The target is a bacterial thioesterase domain-containing protein.

Target sequence: MTPLDKINALKMPFAELKGVTFTEATLDRVVASMTVRPDLCTLNHTLHGGAIMALADSVGAAATVINLPEDAKGTTTVESKTNFIGGAKEGSTVVATATPIHRGRRTQVWQTRVETDDGKLVAVVTQTQLVL

Starting minibinder sequence: VSLDTARGFIDPSERYAVEVARLRDPEFGWSVDLVLVLDLSRADDGPTVKDAYAFPYELSDAEIDAVVDRVAAELDVDLREMTEAEMEAVLGDN

Backbone model:
Amino acid sequence: MTPLDKINALKMPFAELKGVTFTEATLDRVVASMTVRPDLCTLNHTLHGGAIMALADSVGAAATVINLPEDAKGTTTVESKTNFIGGAKEGSTVVATATPIHRGRRTQVWQTRVETDDGKLVAVVTQTQLVL
Amino acid sequence: VSLDTARGFIDPSERYAVEVARLRDPEFGWSVDLVLVLDLSRADDGPTVKDAYAFPYELSDAEIDAVVDRVAAELDVDLREMTEAEMEAVLGDN
């Protein structure tokens, strides 16, 4: 079973609600895309900051899950920091890429870069996951 | 971005430990200190996290001492600082 198959088998409800599609997964890198639907946008027709944070949370959590120790019961987010850099227009696609900062027995730290599909930086998110 | 153990504490019965983990992002210029309260009673698998507290800045040594004192009071134990050798033995690589 590939890492991508493992992530897709999770059937993460909030990721599915937002329309997150995982497109790449290795132990060291998880990539997902999401269409910037109108219901994910601000009044200014740009991707909502909360939706950006929710996208990154889903991708970082998926990355954590496939990297959990065999005896772990799960994971939960203890801290997440978002640096908002730029916007993404309604109707565009954003790509979130998580790479590891730390993979320990008690915690994992993942950094997720959110970009437009033409490569413009939207946000950088660093999140700390507890290993339960 | 880096995560390092800044300080560690343990109770005399070796049931609980406290790890202060320090997350730094030099690109955006922020730090987070994580105070992890650890349960050592499940020794076969190493320490497990009982509680975690996040601070959106780097705690001073005095601030760390104050947080640890509050944790000690909540657990009804004494906590003493571990040496680096003890931290390596008890905490390992987080």

All structures and binding changes described here are computed predictions, not measurements.

Does changing V to Q at position 32 and A to N at position 54 make this a weaker binder? No, it is predicted to be stronger, and both mutations are carried forward. Both strand positions start as hydrophobic side chains against the target's charged E79. Now Q32 also hydrogen bonds to target T128, and N54 to E79. Amides may suit this polar patch, though neither can be credited alone.

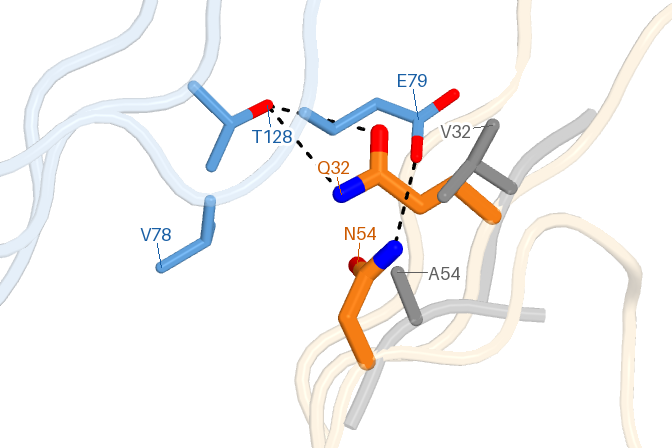
V to Q at 32 and A to N at 54 near target V78, E79 and T128, with old side chains gray, new ones orange and target residues blue. Only one of the repeated predictions is pictured each time, with dashes for its possible hydrogen bonds; the discussion ignores those that don't recur across predictions.

Would you keep a variant with L to E at position 23, N to Y at 54 and G to L at 92? Drop it; predicted binding suffers. Binder E23 still lies against target V109 and bonds to T128, but Q32 loses its contacts, and Y54 rests on target V78 and E79 without the hydrogen bond. The lost bonds, or a charge beside hydrophobic V109, could be the cost.

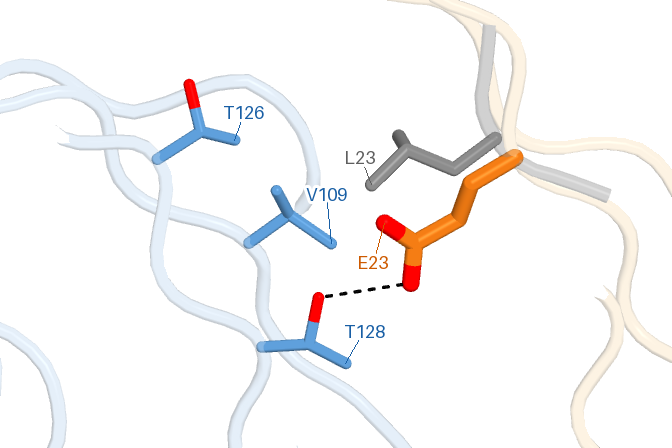
L to E at 23, with target V109, T126 and T128.

Does changing F to S at position 28, Q to A at 32 and L to F at 91 impair binding? Yes, severely in the prediction, which no longer places the binder reliably. In the best design so far, the loop residue F28 covers target N83, I85 and V124. Serine is probably too small and polar to replace it, and alanine cannot make Q32's bond to target T128.

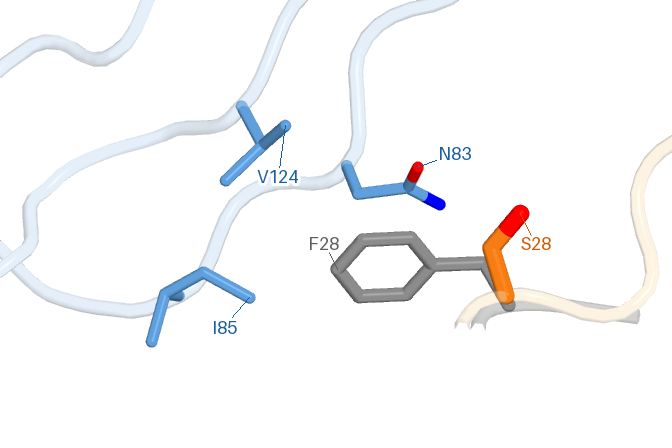
F to S at 28, laid onto the earlier pose beside target N83, I85 and V124.

Is the binder weaker with E to Q at position 27, L to K at 38 and L to N at 91? Yes, it is predicted to be far weaker, with no dependable bound structure. Before the change, binder L38 leans on target R106, L91 has a backbone hydrogen bond with it, and E27 only grazes target R113. A lysine beside R106 may be repelled.

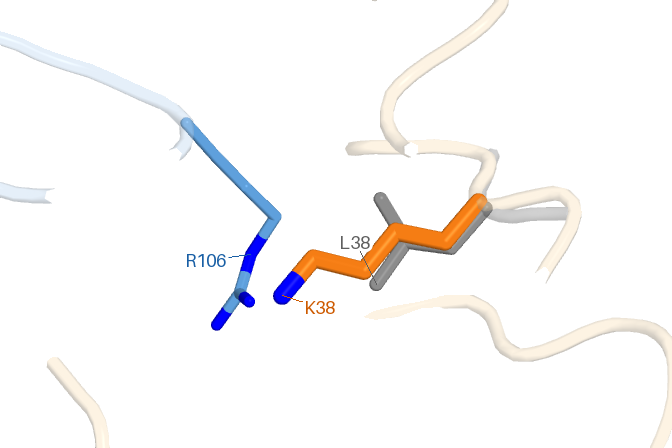
L to K at 38, laid onto the earlier pose beside target R106.

Would you keep or drop V to R at position 1, Q to Y at 32 and L to N at 38? Drop them; computed binding falls sharply, and the binder's placement becomes uncertain. The mutations replace hydrophobic partners of target I101 and R106 with polar ones, and put a bulky ring where glutamine meets target E79 and T128. Any of these could hurt.

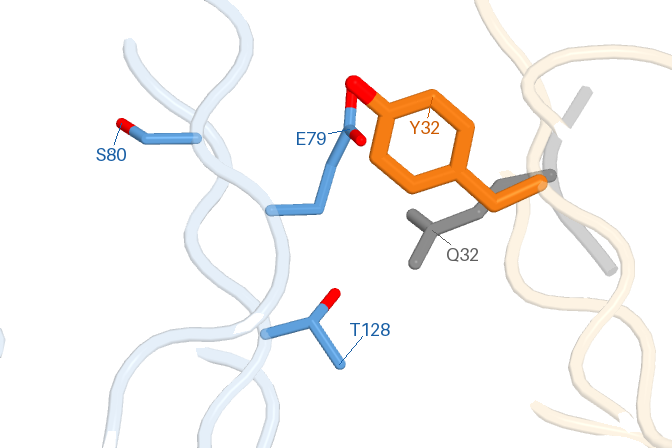
Q to Y at 32, overlaid on the earlier pose with target E79, S80 and T128.

Do E to K at position 19 and A to G at 52 impair binding? Yes, modelled binding is badly impaired, and no trustworthy complex emerges. Binder E19 forms a salt bridge with target R106, which lysine cannot do. Glycine removes the methyl group resting on target L130 and may also loosen its own strand.

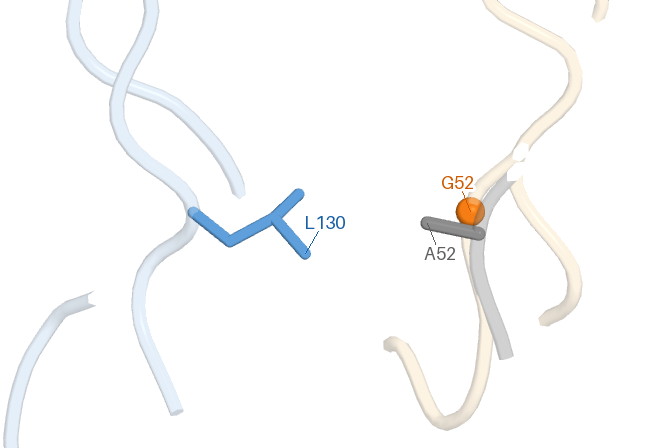
A to G at 52, overlaid on the earlier pose with target L130.

Do L to N at position 34 and N to S at 94 make a weaker binder? Yes, a much weaker one by prediction, with its position unresolved. Binder L34 offers target V78 a hydrophobic partner, while the terminal N94 hydrogen bonds along target R105, R106 and T107. Several of those bonds use the binder's backbone, but the shorter serine might miss the ones made by the side chain.

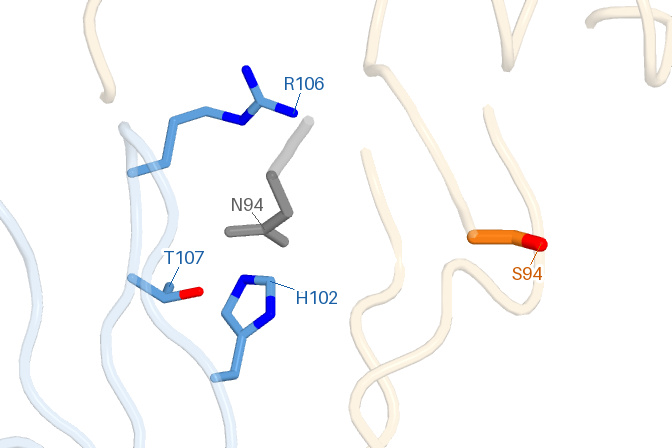
N to S at 94, set on the earlier pose near target H102, R106 and T107.

Is a variant with E to W at position 19 and F to L at 28 one to keep? No, drop it; expected binding suffers greatly, and the docking is unreliable. Tryptophan gives up the salt bridge to target R106. Leucine stays hydrophobic but offers target N83, I85 and V124 less surface than a ring. This trial cannot separate the two effects.

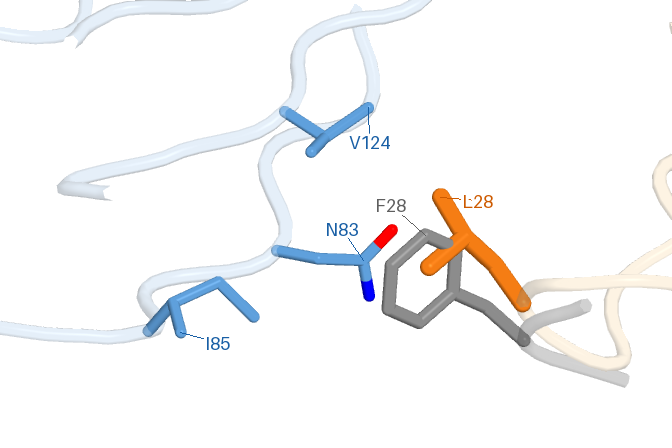
F to L at 28, set on the earlier pose near target N83, I85 and V124.

Is binding impaired by L to E at position 38, P to S at 56 and L to W at 91? Yes, the predicted loss is large, leaving no clear binding mode. Glutamate might seem a natural partner for target R106, but it replaces a leucine already lying against that arginine. Binder P56 only brushes target E79, though it may shape its loop, and tryptophan adds bulk near R106.

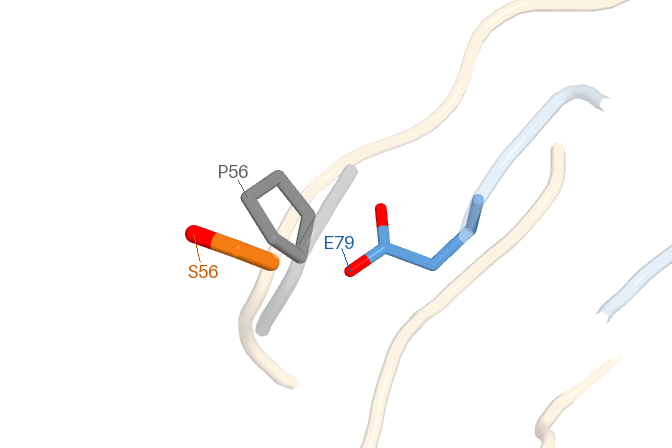
P to S at 56, laid onto the earlier pose beside target E79.

Does A to Q at position 21 weaken the binder? No, it strengthens predicted binding, and this becomes the best design so far. Alanine makes no lasting contact from this strand, whereas the longer glutamine reaches target T107 and hydrogen bonds to it. Elsewhere, binder L36 meets T107, E27 forms a salt bridge with target R113, and W30 bonds to target N83. Binder E19 and L38 lose their contacts with target R106, and Q32 its bond to T128, so these appear dispensable here.

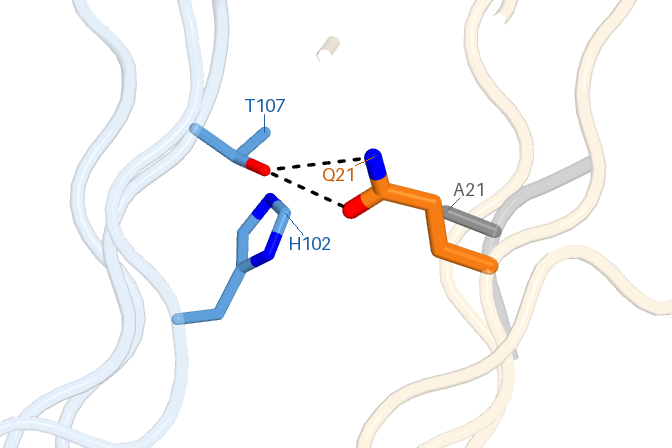
A to Q at 21, with target H102 and T107.

Would you keep D to E at position 25, E to V at 27 and F to P at 28? Drop them; modelled binding is far worse, with no settled arrangement. Binder D25 has little contact to lose, but valine cannot pair with target R113. Proline removes the aromatic cover from target I85 and V124 and may distort the binder's loop.

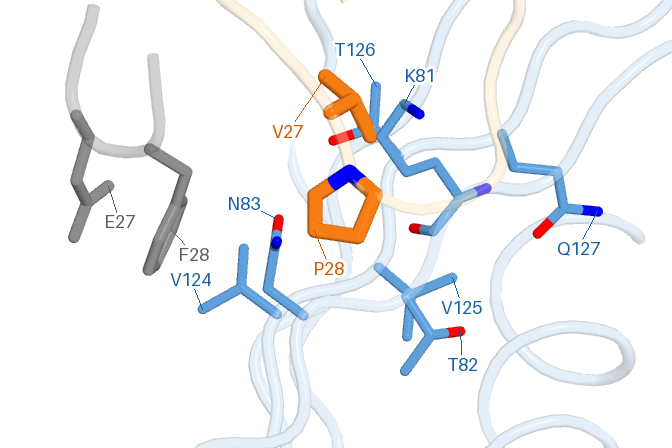
F to P at 28 and E to V at 27, overlaid on the earlier pose near target residues including K81, N83, V124 and T126.

Does A to E at position 43 impair binding? No, predicted binding stays about the same, and the mutation is not adopted in this trial. Neither side chain holds a steady contact from this loop. Elsewhere, the binder regains contacts with target R106 while its tail loses backbone hydrogen bonds, perhaps an even trade.

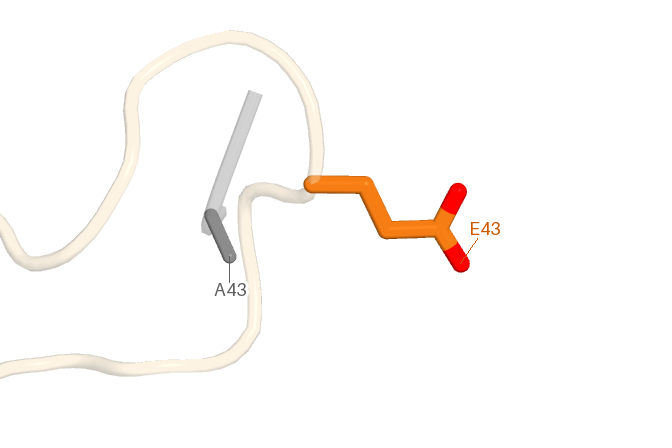
A to E at 43, with no target residue close enough to be drawn.

Is the binder weaker with L to Y at position 34 and V to L at 49? Yes, it is computed to be far weaker. Position 34 trades target V78 for a hydrogen bond with T128, and position 49 shifts from target R106 to L130. These look reasonable, but binder Q21 and L36 stop packing against target T107. The larger side chains may disturb the fit, although the contacts do not fully explain so large a loss.

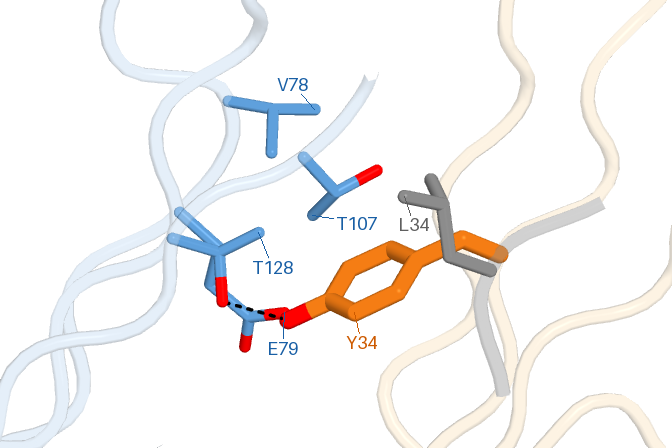
L to Y at 34, with target V78, E79, T107 and T128.

Would you keep or drop V to A at position 49? Drop it; predicted binding suffers. Valine rests against target R106, while alanine makes no steady contact, and binder N94 also loses its packing on that arginine. In this setting, the binder seems to give up more around R106 than it recovers through E19 and L36.

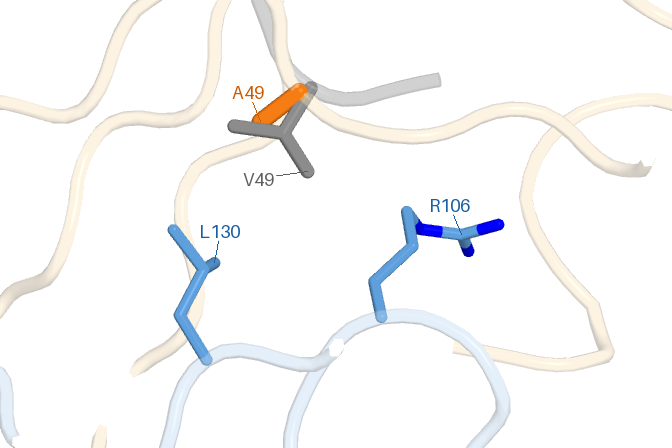
V to A at 49, with target R106 and L130.

Do L to F at position 36 and L to R at 91 impair binding? Yes, heavily according to the prediction, which finds no convincing placement. Binder L36 sits against target T107, where a ring may not fit. L91 has no steady contact in the best design so far, but arginine could bring positive charge near target R105 and R106.

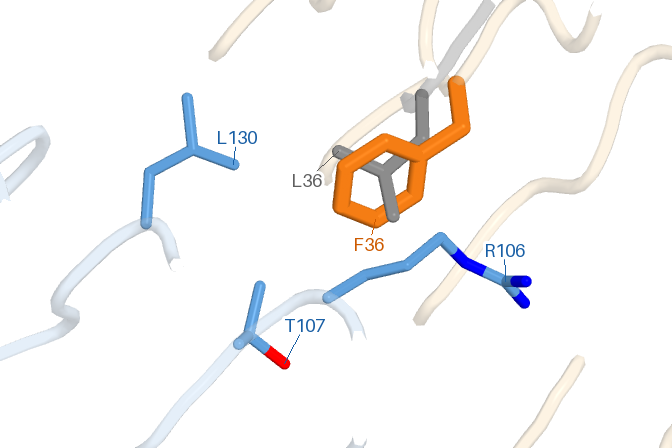
L to F at 36, set on the earlier pose near target R106, T107 and L130.

Does combining A to E at position 43, V to A at 49 and N to A at 54 make a weaker binder? No, it is predicted to be far stronger, and all three are kept. Binder E43 now makes a salt bridge with target R106 and a backbone hydrogen bond with R105, while A49 only skims R106. Binder P47 settles against target D71, and the like-charge approach of binder D45 to D71 disappears. A54 gives up the hydrogen bond to target E79, but binder Q32 gains one.

Alone, the mutation at 43 is neutral and the one at 49 harmful, so context matters. A smaller residue at 49 may let the loop bring glutamate to the arginines, repaying the lost packing. The return to alanine at 54 is never tested alone and may also contribute.

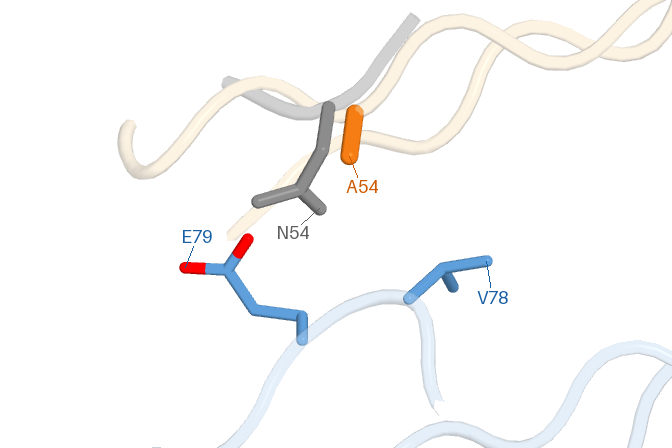
N to A at 54, with target V78 and E79.

This is the best design overall, with a confidently modelled interface and far better predicted binding than the start. It carries Q21, Q32, E43 and A49, with position 54 back at its original alanine.

Final sequence: VSLDTARGFIDPSERYAVEVQRLRDPEFGWSQDLVLVLDLSREDDGPTAKDAYAFPYELSDAEIDAVVDRVAAELDVDLREMTEAEMEAVLGDN

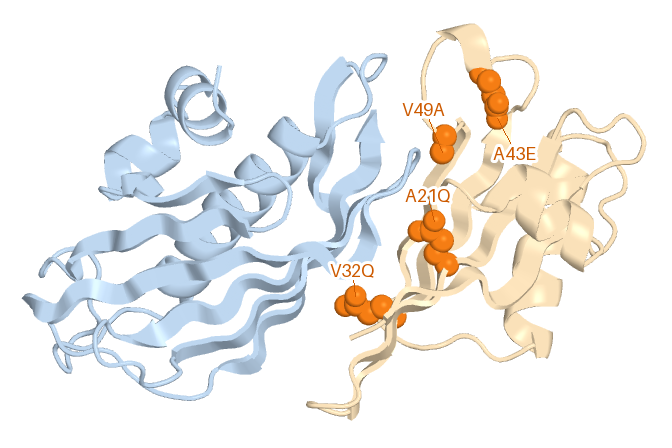
The whole final complex, with the target pale blue, the binder pale orange and side chains that differ from the start as orange spheres.

The predictions favor a binder that keeps its hydrophobic contacts: F28 over target I85 and V124, W30 on K81 and T126, and leucines 23, 34, 36 and 38 on V109, V78, T107 and R106 respectively. Smaller binder residues complete the fit, with A52 on target L130 and P47 against V131 and L132. Support for these comes from modelled contacts and grouped mutations, so their individual importance is uncertain.

Among polar contacts, the predictions most clearly favor glutamine at binder position 21 for target T107. The favored design also has glutamine at 32 for target E79, glutamate at 27 for R113, and a tail ending in N94 that bonds along target R105 to T107. Glutamate at 43 pairs with target R106 when accompanied by alanines at 49 and 54. The predictions disfavor variants that lose the ring at 28, add aromatic bulk at 32, 34 or 36, make 38 polar, or bring positive charge toward the target's arginines.